Antibody recognition of a zinc ribbon domain-containing protein

The target, a zinc ribbon domain-containing protein from Nitrososphaerota, possibly a single domain: MNTCKLCDNTVENKGKFCIYHNNALDNLNSSYVIWKNRVDYIEREQYLKTLLEISTTGTLIKQVIMDELGR

The starting antibody Fv: VH: EVKLVESGGGLVQPGGSLRLSCATSGFTFSSYFMAWVRQPPGKALEWLAFINNNPDDPTTDYSASVKGRFTISRDNSQSILYLQMNTLRAEDSATYYCARRRRGTPGYQYWGQGTLVTVSA VL: QVLMTQTPLSLPVSLGDQASISCRSSQSLDPLQGPGFVEWYLQKPGQSPKLLIYKTSNRFSGVPDRFSGSGSGTDFTLKISRVEAEDLGVYYCFQLFGTTRTFGGGTKLEIK

A model of the two together, with the target as the first chain:
């Protein structure tokens, strides 16, 4: 079994992440829809960068964001 | 020149209904989020309702004070924002403003001059 | 329900004084529900409100640099370094929380 790109857990199915990072990605994507429909100055990249700057953003969310931004 | 002009205010009895209009010009109305905000005489601003610009199924949000009684809507072909107010109460007496907002543009940059609603027995 | 508590309610000053207005939200928002940014508005007598500050600390176009915003979490502040006559009026903070939006109760800036 392949290891998650972002941690030591086993990948979910044949994807690149484990179940925990896939759940974080799903939450990130669902929340983006909420922000996009209501918040004035959010495109995808600005949304991701804003969440990185907020200290209470969860660790799994930050890891998925850093992966998407190529950091 | 961006213009927002509210109309439809007036004197109404408790339990009555009014429909407010906000006629807009000087910008592409369908590209903007819109809101209604009210201010009772001598009191603080109160946000009431929000509508985004999704043409098929716009997102709407309401303050708890008006949810279920007021309905925000828009007619993009006429560039008009509406507020249907039902079951009016004395505490709904205020000046009602429309305001323009958009994804990618900060804050409520443009406001109308307001229309006065008085709910009195 | 999120409340924005704004203090003081009335702020008498002399021209040239520094003024400081505080705004506190009753709870922190989950970051996934929204950024928690605050906007500041000035309403002069007989006029509609005008935007001063967005995203907590950014001055809107044409707003003098004597206005500054700061804060994070639940506590936000607007400062005016040297009050001028044109600054008099009622100041409101505003915050978007997910599906709700809340103005503070207002602070009347007035001459002693």
């Amino acid at each position: 079994m392949n290891t998650c790109k972002l941690c030591d857990n086993t990948v979910e199915n044949k994807g690149k992440f484990c179940i925990y990072h896939n759940n974080a990605l799903d939450n990130l994507n669902s929340s983006y829809v909420i922000w996009k429909n209501r918040v004035d100055y959010i495109e995808r990249e600005q949304y991701l960068k804003t969440l990185l700057e907020i200290s209470t953003t969860g660790t799994l969310i930050k890891q998925v964001i850093m992966d998407e931004l190529g950091r | 020149e961006v213009k927002l002009v509210e109309s439809g205010g007036g004197l109404v009895q408790p339990g009555g209904s009014l429909r407010l209009s906000c006629a807009t010009s000087g910008f592409t109305f369908s590209s903007y989020f819109m809101a209604w905000v009210r201010q009772p005489p001598g009191k603080a601003l109160e946000w009431l309702a929000f509508i985004n610009n999704n043409p098929d199924d716009p997102t709407t949000d309401y303050s708890a004070s008006v949810k279920g009684r007021f309905t925000i809507s828009r007619d993009n072909s006429q560039s008009i924002l509406y507020l249907q107010m039902n079951t009016l109460r004395a505490e709904d007496s205020a000046t009602y403003y429309c305001a323009r907002r958009r994804r990618g543009t900060p804050g409520y940059q443009y406001w109308g001059q307001g229309t006065l609603v008085t709910v009195s027995a | 329900q999120v409340l924005m508590t704004q203090t003081p309610l009335s702020l008498p000053v002399s021209l040239g004084d520094q003024a400081s207005i505080s705004c506190r939200s009753s709870q922190s928002l989950d970051p996934l529900q929204g950024p928690g940014f605050v906007e500041w508005y000035l309403q002069k007598p007989g006029q509609s409100p005008k935007l001063l500050i967005y995203k907590t600390s950014n001055r809107f176009s044409g707003v003098p640099d004597r206005f500054s915003g700061s804060g994070s979490g639940t506590d936000f502040t607007l400062k005016i370094s040297r009050v001028e006559a044109e600054d008099l009026g009622v100041y409101y903070c505003f915050q978007l929380f997910g599906t709700t939006r809340t103005f503070g109760g207002g602070t009347k800036l007035e001459i002693k």

The site is largely helical. The starting heavy chain meets target Asn37, Arg38 and Asp40, while light CDR-L1 lies across Ser31, Trp35 and a mostly nonpolar stretch from Thr50 to Ile61. Numbering is sequential within each chain, and the parent is the best design so far. All structures and outcomes here come from computation, not measurement.

Trial 1. Heavy Phe50Leu + light Pro31Leu + light Phe37Leu is predicted to make the binder far inferior to the parent. Heavy Phe50 rests against target Arg38, light Pro31 against Ile54, Thr56 and Thr57, and light Phe37 against Thr50. With leucines, no reliable pose emerges. Losing flat aromatic faces or proline's rigidity could be responsible.

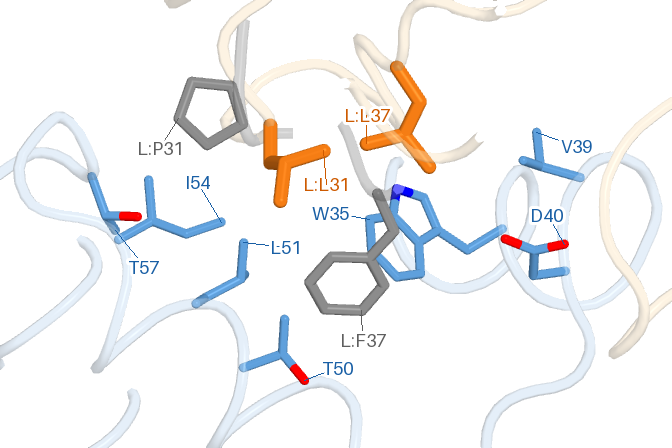
Light Pro31Leu and Phe37Leu near target Trp35, Thr50 and Ile54, with old side chains gray, new ones orange and target residues blue. These views use one predicted model apiece and draw its polar contacts as dashes; only those that persist from model to model count as bonds in the text.

Trial 2. Heavy Gly104Trp + light Leu32Ser is expected to reduce affinity sharply. Light Leu32 nestles among target Ser31, Leu51 and Ile61, its backbone hydrogen-bonding to Ser31 and Trp35; heavy Gly104 skims Asp40 and Tyr41. The variant cannot be placed with confidence. Serine may underfill one space, or tryptophan crowd the other.

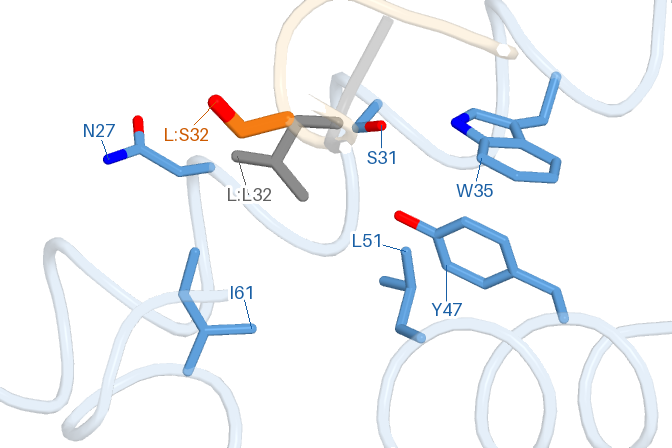
Light Leu32Ser with target Ser31, Trp35, Leu51 and Ile61.

Trial 3. Predicted affinity following light Leu32Tyr + light Phe37Tyr turns out lower. The pose becomes uncertain. A phenol ring may fit Leu32's niche poorly, although this trial alone cannot exclude the hydroxyl added near target Thr50.

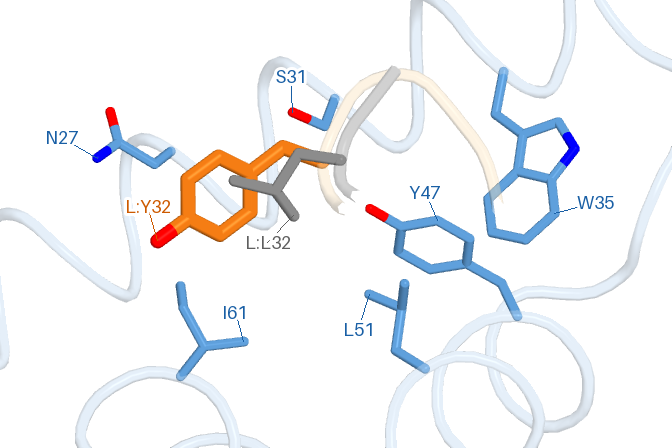
Light Leu32Tyr with target Ser31, Trp35, Leu51 and Ile61.

Trial 4. The light Gln33Asp variant's modelled affinity probably stays level with the parent's, and the parent stands. Glutamine brushes target Ser31 and Trp35; aspartate does likewise and also grazes Ile34. So peripheral a position apparently tolerates a charge.

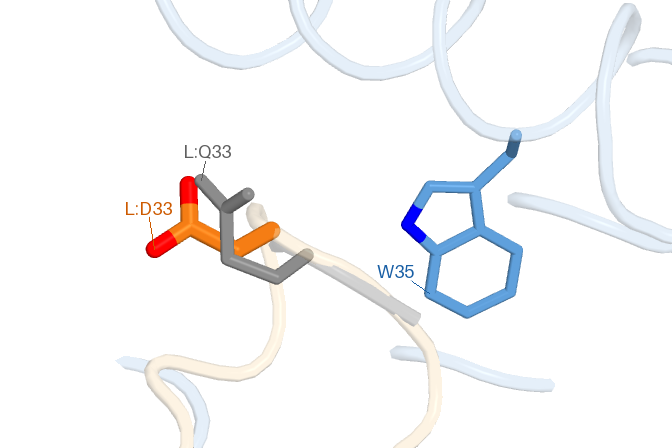
Light Gln33Asp beside target Trp35.

Trial 5. Light Phe37Tyr presumably leaves predicted binding on par with the parent's, and is not adopted. The ring's contact with target Thr50 loosens at no evident cost, which points to Leu32Tyr as the main liability in trial 3.

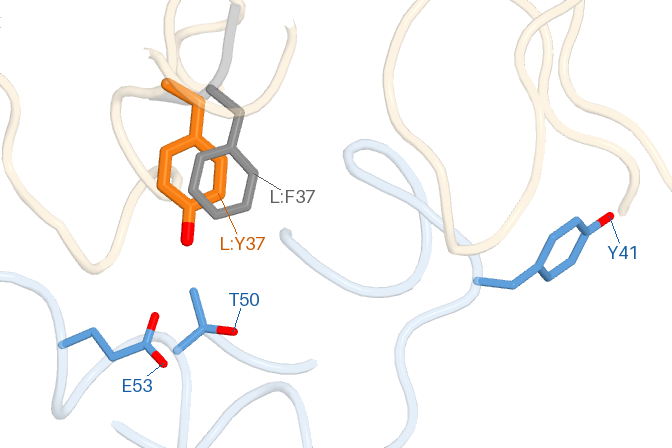
Light Phe37Tyr with target Tyr41, Thr50 and Glu53.

Trial 6. Light Gly34Ile is predicted to reduce affinity. Glycine lies lightly against target Trp35, and isoleucine yields no dependable pose. A bulky side chain may disturb the shape or seating of CDR-L1.

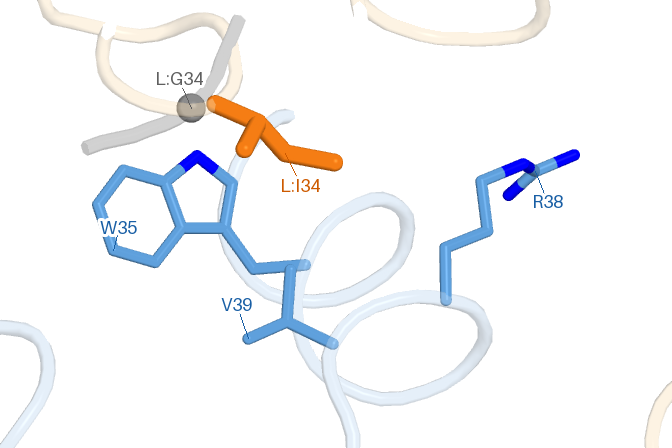
Light Gly34Ile with target Trp35, Arg38 and Val39.

Trial 7. Computed affinity following heavy Phe33Met + heavy Arg102Ser is essentially unchanged, so the parent remains. Methionine keeps phenylalanine's contact with target Asn37 and trades Arg38 for Asp40 and Tyr41. Position 102 stays marginal to Asp40. Heavy Pro106 gains Asp40 while light Leu32 loses Leu51, and these changes seem to balance.

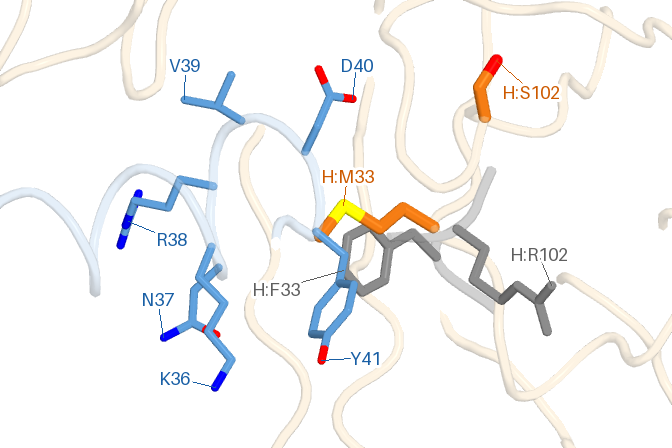
Heavy Phe33Met and Arg102Ser near target Asn37, Arg38, Asp40 and Tyr41.

Trial 8. The light Thr99Asn variant's predicted affinity probably matches the parent's, and the edit is set aside. Both small polar residues only graze target Arg38 from CDR-L3. Light Leu32 again loses Leu51, without apparent penalty.

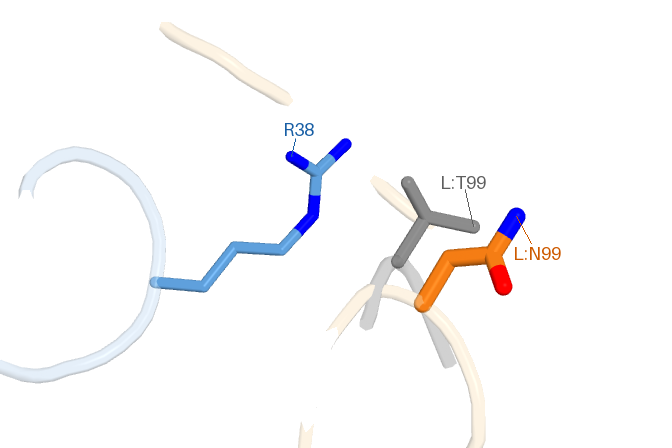
Light Thr99Asn beside target Arg38.

Trial 9. Heavy Asn52Asp is modelled as making the binder inferior to the parent. Asparagine in CDR-H2 hydrogen-bonds to the backbone of target Asn37; with aspartate, the pose is unresolved. If the partner is the backbone carbonyl, the likely explanation is that an amide can donate to it and a carboxylate cannot.

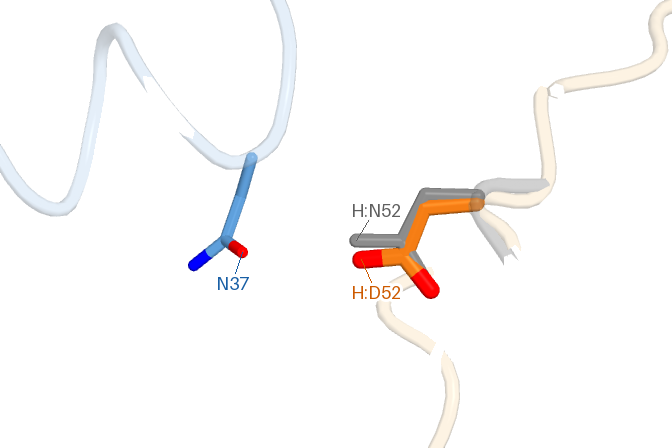
Heavy Asn52Asp, laid onto the parent's pose, beside target Asn37.

Trial 10. Light Gln33Asp + light Phe37Tyr + light Thr99Asn is predicted to enhance affinity, and becomes the parent. Asn99 now settles against target Arg38, while Asp33 and Tyr37 touch the target only lightly. Heavy Phe33 loses Arg38, and light Leu32 loses Leu51. Each edit was neutral alone, so the gain appears to belong to the combination.

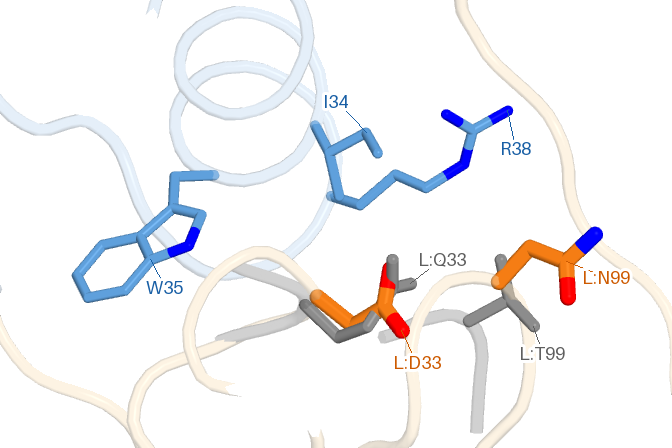
Light Gln33Asp and Thr99Asn with target Ile34, Trp35 and Arg38.

Trial 11. Modelled affinity following heavy Arg102Gly + light Leu29Pro turns out higher, and both edits are carried forward. Heavy position 102 still only skims target Asp40, and light position 29 has no lasting contact before or after. The contacts do not explain the gain; altered loop conformations might.

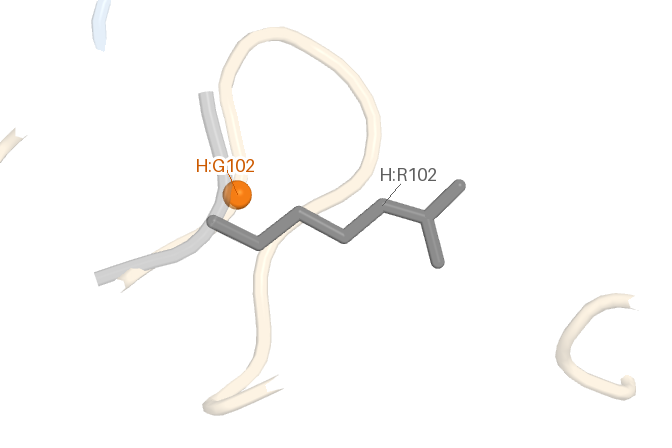
Heavy Arg102Gly, with no target residue close enough to be drawn.

Trial 12. The light Gly34Leu + light Leu96Met + light Gly98His variant's computed affinity probably sinks below the parent's. Leu34 reaches target Trp35, Tyr47, Thr50 and Leu51, Met96 keeps leucine's contact with Val39, and His98 loses glycine's faint touch on Ile34 and Arg38. Despite further new contacts nearby, light Pro31 gives up Ile54, Thr56 and a backbone hydrogen bond to Trp35. Bulk at 34 may again unseat the loop, though that edit is not isolated here.

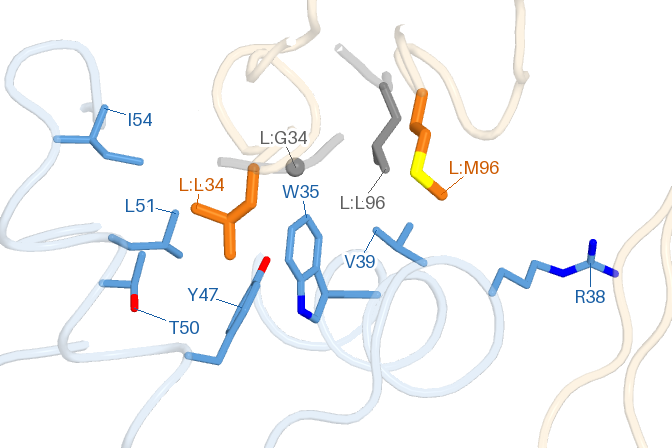
Light Gly34Leu and Leu96Met with target Trp35, Val39, Tyr47, Thr50 and Leu51.

Trial 13. Light Phe97Asn is predicted to make the binder superior to the parent, which it replaces. Phenylalanine has no stable contact, and asparagine merely brushes target Arg38 and Val39. However, the light Gly98 backbone now hydrogen-bonds to Arg38, and heavy Asp61 closes against that arginine as heavy Thr59 withdraws. The smaller residue plausibly lets CDR-L3 settle around Arg38, even though this brings the like charge of light Arg101 close.

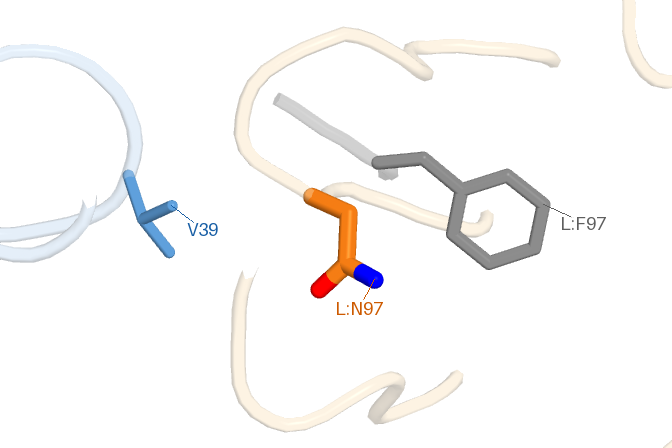
Light Phe97Asn beside target Val39.

Trial 14. Heavy Arg103Phe + light Gly98Glu is expected to reduce affinity greatly. In the parent, heavy Arg103 lies against target Tyr41 and the light Gly98 backbone bonds to Arg38; the variant has no trustworthy pose. Glutamate might seem a natural partner for Arg38, but may not fit here. Losing a flexible cation near Asp40 could matter equally.

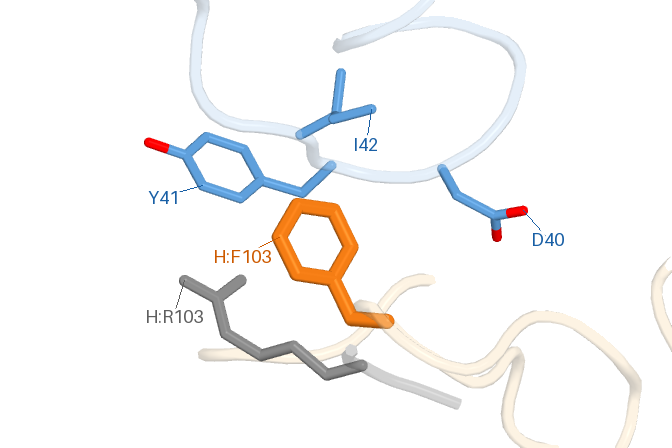
Heavy Arg103Phe, laid onto the parent's pose, with target Asp40, Tyr41 and Ile42.

Trial 15. Predicted affinity following light Leu32Val turns out lower. The backbone hydrogen bond to target Ser31 survives, but the snug contacts with Ser31 and Ile61 disappear, and light Pro31 loses Ile54. Valine seems too short. Together with the serine and tyrosine variants, this suggests a niche sized for leucine.

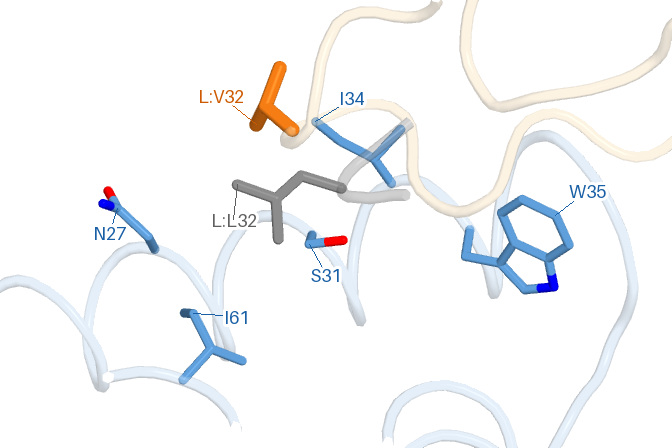
Light Leu32Val with target Ser31, Ile34, Trp35 and Ile61.

Trial 16. The heavy Phe33Ile + light Pro31Ser + light Gly98Leu variant's modelled affinity probably sinks far below the parent's. Heavy Ile33 keeps target Asp40 but loses Asn37 and Tyr41. Light Ser31 lacks proline's contact with Ile54 and backbone bond to Trp35, and hardly reaches Thr56. Light Leu98 keeps the Arg38 bond and adds Ile34 and Trp35, but the pose shifts and light Leu32 loses its hold. New contacts elsewhere apparently cannot compensate.

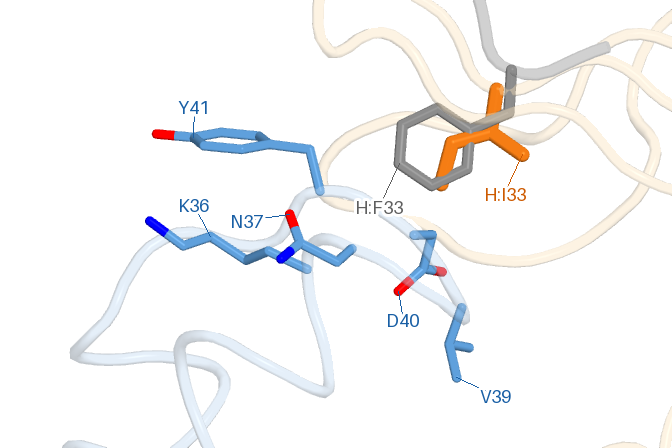
Heavy Phe33Ile with target Asn37, Asp40 and Tyr41.

The best design is that of trial 13, carrying heavy Arg102Gly + light Leu29Pro + light Gln33Asp + light Phe37Tyr + light Phe97Asn + light Thr99Asn. Its predicted binding is far better than the start's, with moderate confidence in the interface.

Its sequence: VH: EVKLVESGGGLVQPGGSLRLSCATSGFTFSSYFMAWVRQPPGKALEWLAFINNNPDDPTTDYSASVKGRFTISRDNSQSILYLQMNTLRAEDSATYYCARRGRGTPGYQYWGQGTLVTVSA VL: QVLMTQTPLSLPVSLGDQASISCRSSQSPDPLDGPGYVEWYLQKPGQSPKLLIYKTSNRFSGVPDRFSGSGSGTDFTLKISRVEAEDLGVYYCFQLNGNTRTFGGGTKLEIK

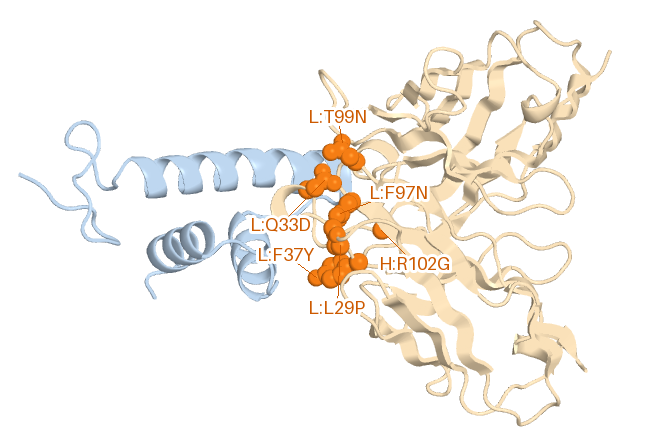
The final complex, with the target pale blue, the binder pale orange and side chains that differ from the start as orange spheres.

The predictions favor a binder that surrounds target Arg38: an aromatic face at heavy 50, a salt bridge from heavy Asp61, and hydrogen bonds from the light Gly98 backbone and Asn99, with asparagine preferred to phenylalanine at light 97. Next to this, they favor an amide at heavy 52 for the Asn37 backbone, heavy Arg101 paired with Asp40, and heavy Phe33 and Arg103 against Tyr41. On the nonpolar side, they favor light Pro31 against Ile54 and Thr56, a full-length leucine at light 32 against Ser31 and Ile61, and light Pro35 and Leu96 against Trp35 and Val39.

They disfavor aspartate at heavy 52, resizing light Leu32 and adding bulk at light Gly34. Replacing light Pro31 or Gly98 also looks risky, though these were only changed alongside other edits. The modelled gains come from peripheral loop positions, with the central anchors left in place.